Researcher: The binder, an antibody Fv, covers parts of two helices, a strand and the neighbouring loops on small ribosomal subunit protein bS6 from unclassified Actinomycetota.

The target is MNKYELMLMLHPETAEERQAEIQARLRSTIEDGKGTIIGLDDWGRRKLAYEIKGQTDGLYSVHTFSAGPETLAEVERQLGITDEVMRFMTTRPPVRSPKPE

The starting Fv is VH: EVQLQESGPSLVKPSQTLSLTCSVTGDSIDFLKWSWIRKFPGNKLEYMGYILFGGTTYYHPSLKSRISITRDTSKNQYYLQLNSVTTEDTATYYCARSPRSYWGQGTSVTVSS VL: DIVLTQSPATLSVTPGDSVSLSCRASQSVDTDLHWYQQKSHESPRLLIKYASRLHSGIPSRFSGSGSGTDFTLSINSVETEDFGMYFCQQVNSDPRTFGGGTKLEIK

Predicted starting complex, target first:
Amino acid sequence: MNKYELMLMLHPETAEERQAEIQARLRSTIEDGKGTIIGLDDWGRRKLAYEIKGQTDGLYSVHTFSAGPETLAEVERQLGITDEVMRFMTTRPPVRSPKPE
Amino acid sequence: EVQLQESGPSLVKPSQTLSLTCSVTGDSIDFLKWSWIRKFPGNKLEYMGYILFGGTTYYHPSLKSRISITRDTSKNQYYLQLNSVTTEDTATYYCARSPRSYWGQGTSVTVSS
Amino acid sequence: DIVLTQSPATLSVTPGDSVSLSCRASQSVDTDLHWYQQKSHESPRLLIKYASRLHSGIPSRFSGSGSGTDFTLSINSVETEDFGMYFCQQVNSDPRTFGGGTKLEIK
């Protein structure tokens, strides 16, 4: 089990009911894979500086969860088929080390 | 406003490669999902595949051995390549974006000797 | 592949009539079903998304209903501009699939 942070960007015109549906499917996938929902930071509609082209308008949220690698792969597969997903990025938070390098 | 425009040959010979370009204005192809769809004579629609943000692709299983979808983000264009075409590939080809379903005008391609 | 069966294949009506078009899926697609209109020499136009949500700019005489396997597109008081082909599309799973279409034509 690893801890992940998923930054999810949805199309800004995604209806609230559809947003809730996408989030519910995401939570079900994590829990069905024996993962744990740690947190949700919903930023709402924002323009953020994005890596290559300046600010990009979207509905942003950060989902923190623990899961095995197979469960993460299924989460990413489901996001890939979800039309409203503009982009997503999964990162691992820093791992505490007994001795820094 | 988002606009998509297909371009490419209208006539291709059997066994050759069909190559089409979708030019996109009003939106960046570095986001969302960008598709190729074709309409056969007789009004049957087939979803051929898509290229996702980041460059990952999905192809219809029946086409997987012959299809390639690529992109050039600097030109804001994405491409269809269909190898080893037959007369059964005669169709109108559309490029499209999801969500909100923007479509190009379509380009008619005939595969004939 | 999820097969979408549309019926009837052709529907002949007079402007002002109200009509219903059917789309049946071979397995549940929840509400992940869209409806498109395609007129002669035009590209498809999204009418209804997610079974029942009217797309922006589409007249309110169009409506959709259904979930699971049975879906209906309704047109209240058909106008002359409404004649053409109507397709359903499922977006629940890849490969995405379309129905065979219903032709709405003038009687």

Modeller: Every structure here is computed, and every change in binding is a prediction rather than a measurement. Numbering runs sequentially along each chain. Binder residues are labelled heavy or light, and the others belong to the target. Each candidate is compared with the template, the best design so far.

Researcher: What happens with heavy D30A, F31W and R97K? Heavy F31 rests against target M9, T56, M86 and R87, while heavy D30 grazes R87 and heavy R97 grazes H11.

Modeller: The predicted loss is large, and no reliable pose emerges. Tryptophan may be too bulky there, but the swaps cannot be separated.

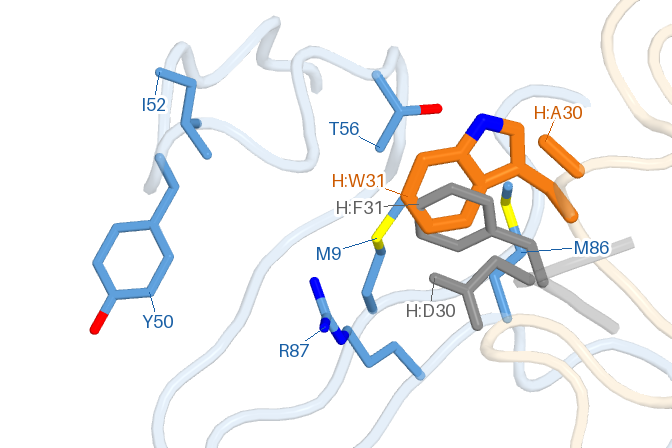
Heavy F31W and D30A near target T56, M86 and R87, with old side chains gray, new ones orange and target residues blue. The close-ups each come from a single predicted structure, whose polar contacts are dashed; the text counts only contacts that most of the models share.

Researcher: What about light Y50W alone? The tyrosine lies against target R18 and E84 and hydrogen-bonds to E84.

Modeller: That is expected to reduce affinity sharply, and the pose becomes uncertain. The larger ring probably fits poorly and cannot reproduce the hydroxyl's bond.

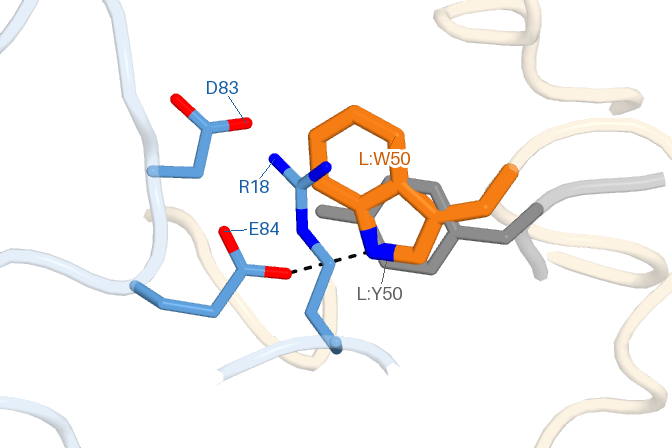
Light Y50W beside target R18, D83 and E84.

Researcher: Suppose light Y50R comes with light V91D and heavy R100H? Heavy R100 forms a salt bridge with target E13, and light V91 has no lasting contact.

Modeller: The predicted effect is strongly negative, with no dependable pose. Giving up both the tyrosine and the salt bridge could explain it.

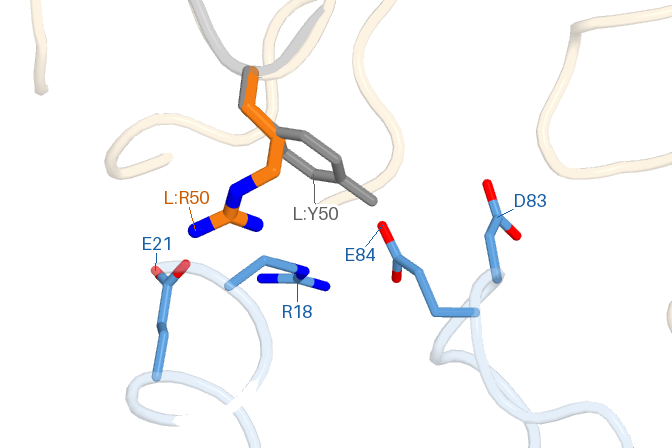
Light Y50R, laid onto the template's pose, near target R18, E21 and E84.

Researcher: Heavy L32 sits against target M86, and their backbones hydrogen-bond. How does heavy L32R fare?

Modeller: It gives a predicted loss. Both interactions persist, so the contacts don't explain it.

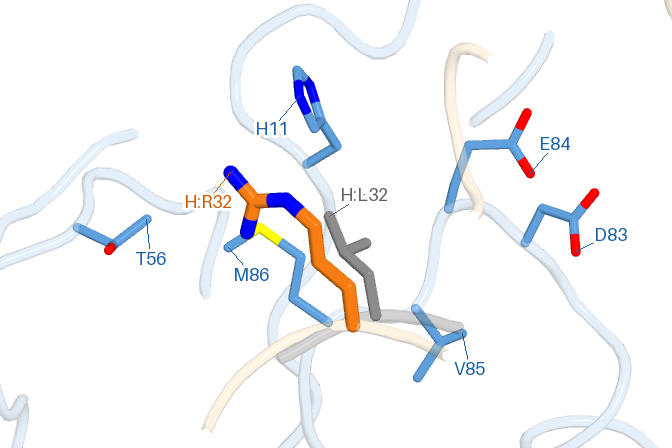
Heavy L32R near target H11, E84 and M86.

Researcher: Take heavy F31Y and K33R with light T31R. Heavy F31 lies by target T56 and M86, heavy K33 bonds to D83 and the backbone of G80 and I81, and light T31 brushes E21.

Modeller: This is a predicted gain, and the candidate becomes the template. Heavy Y31 hydrogen-bonds to T56, and light R31 forms a salt bridge with E21. Heavy R33 keeps the G80 and D83 bonds and leans on I81. The added polar pairings may help, though no swap is isolated.

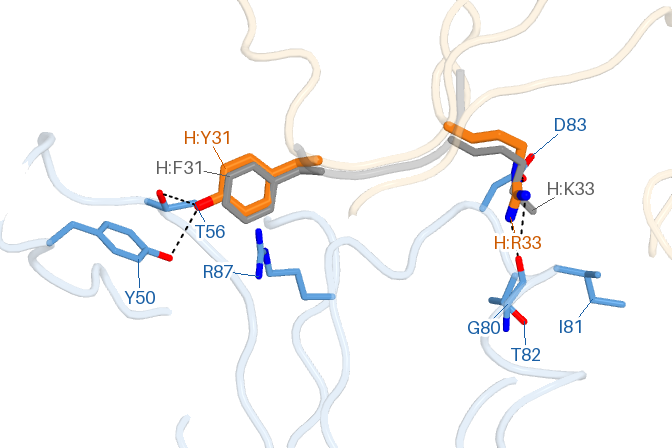
Heavy F31Y and K33R near target T56, G80, I81 and D83.

Researcher: What if heavy R33K reverses that swap, alongside heavy F53G and light Y50H? Heavy F53 covers target V85 through F88, and light Y50 bonds to R18 and E84.

Modeller: The predicted effect is negative. Glycine leaves the strand, lysine loses the I81 packing, and histidine keeps the hydrogen bond to E84 but not to R18. Thinner packing is a plausible cause.

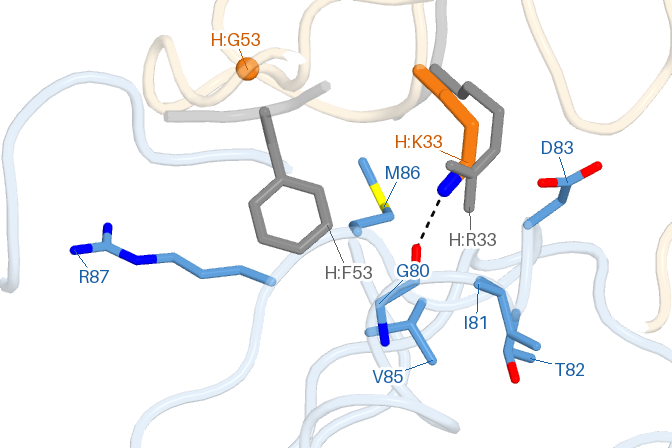
Heavy R33K and F53G near target G80, D83, M86 and R87.

Researcher: And heavy Y31W with light Y50M and R53Y? These replace the hydrogen bonds to target T56, R18 and E84, and light R53's salt bridges with E17 and E21.

Modeller: Affinity is expected to fall steeply, and the binder cannot be placed reliably. Removing so much polar pairing may be responsible.

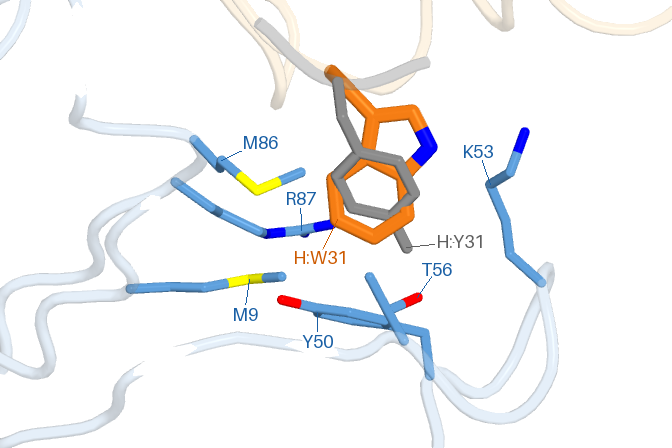
Heavy Y31W near target M9, T56 and M86.

Researcher: How about light Y50F with heavy L32T and Y50L? Light Y50 still bonds to target R18 and E84, heavy L32 touches H11 and M86, and heavy Y50 skims G80.

Modeller: A large predicted loss follows, without a trustworthy pose. Phenylalanine lacks the hydrogen-bonding hydroxyl, though the heavy swaps may matter too.

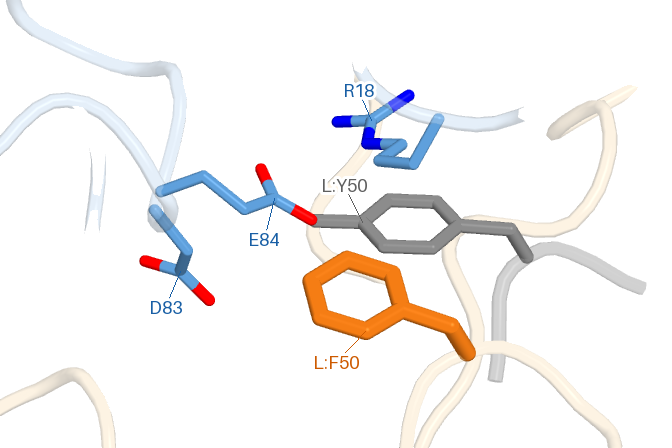
Light Y50F beside target R18, D83 and E84.

Researcher: Heavy P99 rests on target D83 and E84. What does heavy P99F do?

Modeller: It is expected to enhance affinity and joins the template. The ring keeps those contacts and reaches H11, while heavy R33 and L32 regain bonds to the I81 and M86 backbones. It probably fills the space better than proline.

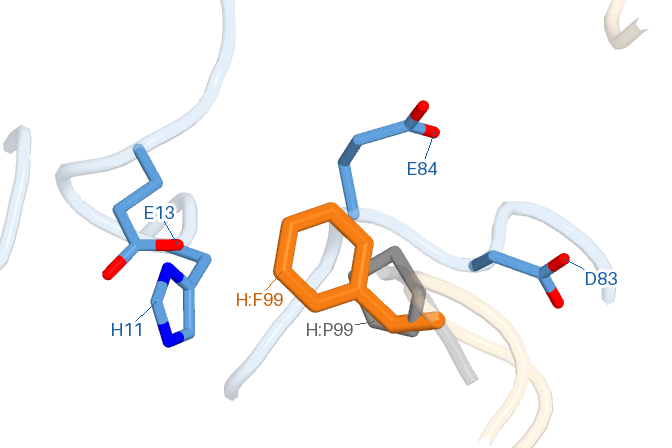
Heavy P99F near target H11, D83 and E84.

Researcher: Consider heavy F99Q and L32R with light D94L. Heavy F99 spans target H11, D83 and E84, heavy L32 meets M86, and light D94 just reaches I81.

Modeller: The predicted loss is large. Glutamine bonds to the backbone of D83 and V85 but gives up H11 and E84. Light L94 settles against I81, and heavy R32 keeps M86. The new contacts apparently cannot offset losing the ring and adding an arginine already unfavorable alone.

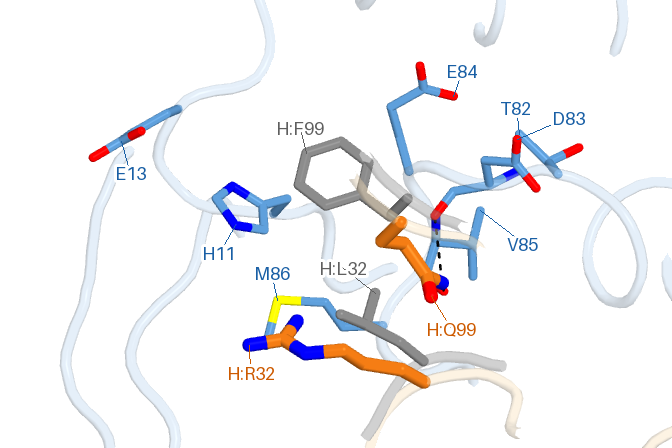
Heavy F99Q and L32R near target H11, D83, V85 and M86.

Researcher: What of heavy L52F with light D30H and N92W? The old residues make only glancing contacts: heavy L52 with target G80, light D30 with R25, and light N92 with R25, R77 and I81.

Modeller: The predicted effect is positive, so all three enter the template. Heavy F52 meets M86, light W92 lies against R25 with a backbone hydrogen bond to R77, and light H30 stays marginal. Heavy R33 now bonds to the backbone of L79, G80, T82 and V85. Broader aromatic packing may contribute, but the credit belongs to the set.

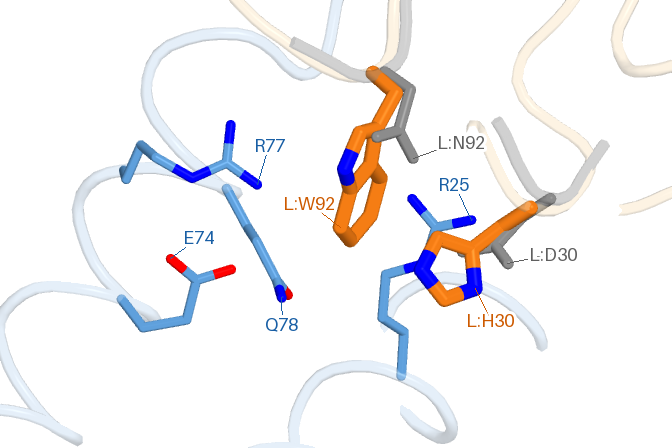
Light N92W and D30H near target R25, R77 and Q78.

Researcher: Suppose heavy R33I and F53N come with light Y50S? Heavy R33 holds that stretch of backbone, heavy F53 touches target R87, and light Y50 bonds to R18 and E84.

Modeller: They are expected to reduce affinity. Isoleucine cannot donate side-chain hydrogen bonds, and serine loses steady contact. Asparagine's new bond to the F88 backbone seems insufficient compensation.

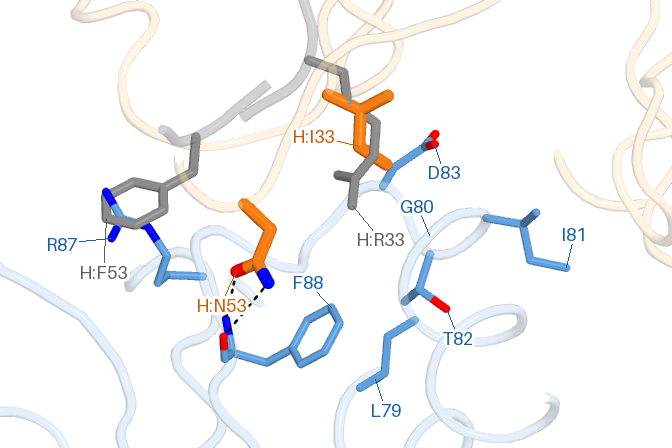
Heavy R33I and F53N near target G80, T82, R87 and F88.

Researcher: Take heavy F99M with light D32N and R53L. Heavy F99 covers target H11, D83 and E84, light D32 pairs with R25, and light R53 with E17 and E21.

Modeller: The predicted effect is strongly negative. Methionine keeps the ring's partners, but both light residues lose their salt bridges. That is the likelier cause, even though light R31 picks up E21.

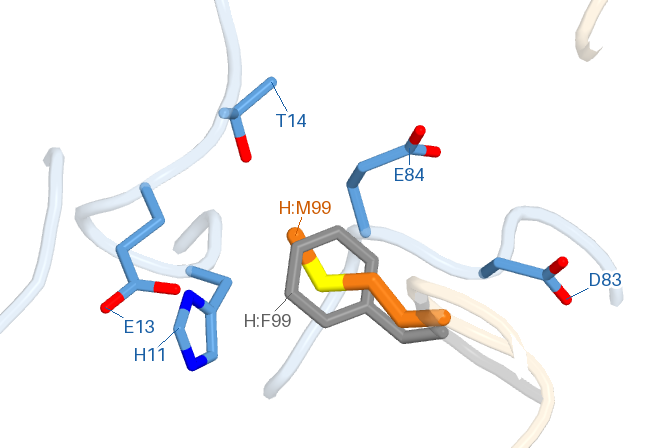
Heavy F99M near target H11, D83 and E84.

Researcher: And heavy Y31D and Y50R with light S93D? Heavy Y31 lies against target T56 and M86, heavy Y50 bonds to the G80 backbone, and light S93 brushes R77 and I81.

Modeller: Predicted binding is essentially unchanged, so the template stays. Heavy D31 forms a salt bridge with R87 and light D93 with R77, perhaps balancing the lost T56 packing and G80 bond.

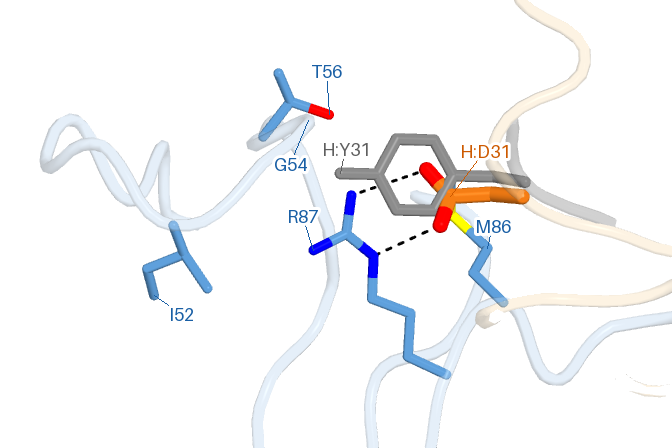
Heavy Y31D near target T56, M86 and R87.

Researcher: What does heavy F99E do alone, replacing the ring against target H11, D83 and E84?

Modeller: The result is a predicted loss. Glutamate retains only D83, and its charge is probably unwelcome beside the target's carboxylates.

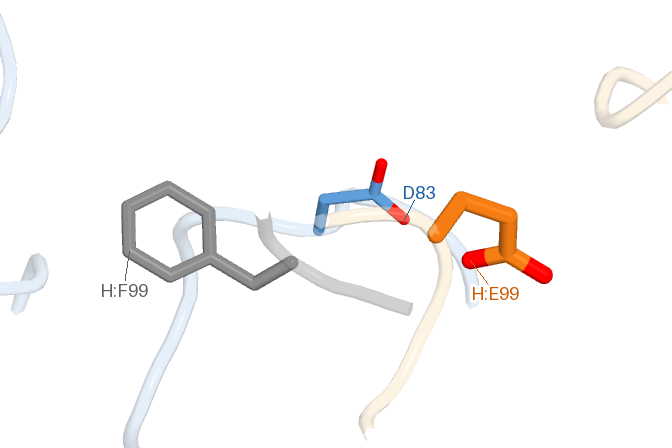
Heavy F99E beside target D83, with the old binder laid onto the new pose.

Researcher: Heavy R100 lies against target E13 in a salt bridge. How does heavy R100P fare?

Modeller: It is expected to reduce affinity. Proline only skims H11 and E13, so the missing charge pair is the likely reason.

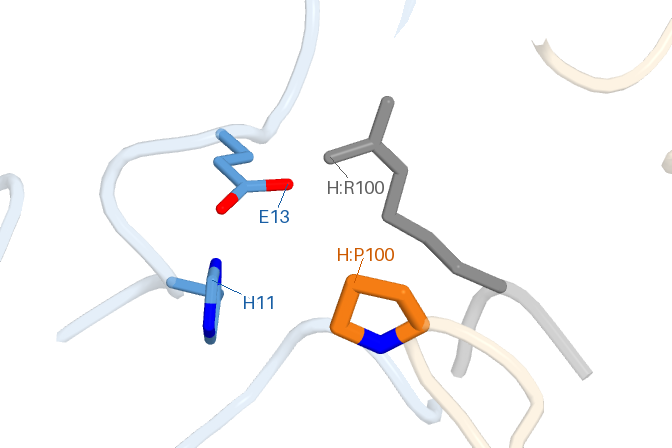
Heavy R100P near target H11 and E13.

Researcher: Which design comes out best?

Modeller: The one carrying heavy F31Y, K33R, L52F and P99F with light D30H, T31R and N92W. It shows a large predicted gain over the start, with a confidently modelled interface.

Its sequence is VH: EVQLQESGPSLVKPSQTLSLTCSVTGDSIDYLRWSWIRKFPGNKLEYMGYIFFGGTTYYHPSLKSRISITRDTSKNQYYLQLNSVTTEDTATYYCARSFRSYWGQGTSVTVSS VL: DIVLTQSPATLSVTPGDSVSLSCRASQSVHRDLHWYQQKSHESPRLLIKYASRLHSGIPSRFSGSGSGTDFTLSINSVETEDFGMYFCQQVWSDPRTFGGGTKLEIK

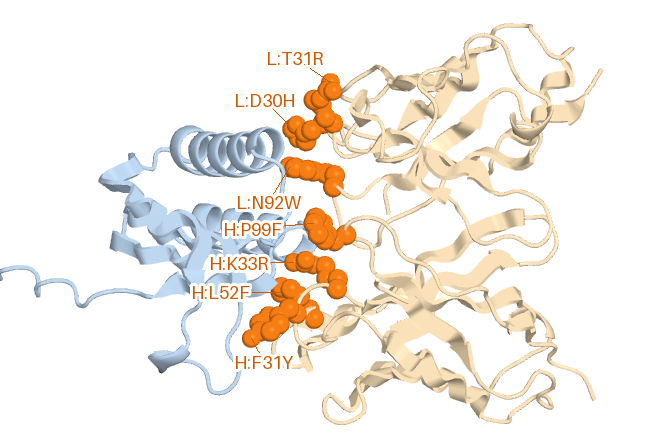
The final complex, with the target pale blue, the binder pale orange and changed side chains as orange spheres.

Researcher: What does this target want from a binder?

Modeller: The predictions favor aromatic packing combined with matched charges. Single swaps support phenylalanine at heavy 99 against H11, D83 and E84, arginine at heavy 100 for E13, tyrosine at light 50 between R18 and E84, and leucine at heavy 32 against M86.

Combined swaps suggest arginine at heavy 33 for the backbone around G80, rings at heavy 52 and 53 along M86 and R87, and tryptophan at light 92 against R25. They also favor keeping light D32 opposite R25 and light R53 opposite E17 and E21. Light R96, never varied, pairs with D83. Heavy 31 accommodates tyrosine or, alongside other swaps, aspartate.

The predictions argue against replacing light Y50, removing the salt bridges at heavy 100 or light 32 and 53, and introducing acid at heavy 99 or arginine at heavy 32. Tryptophan at heavy 31 is also suspect, though it never appears alone.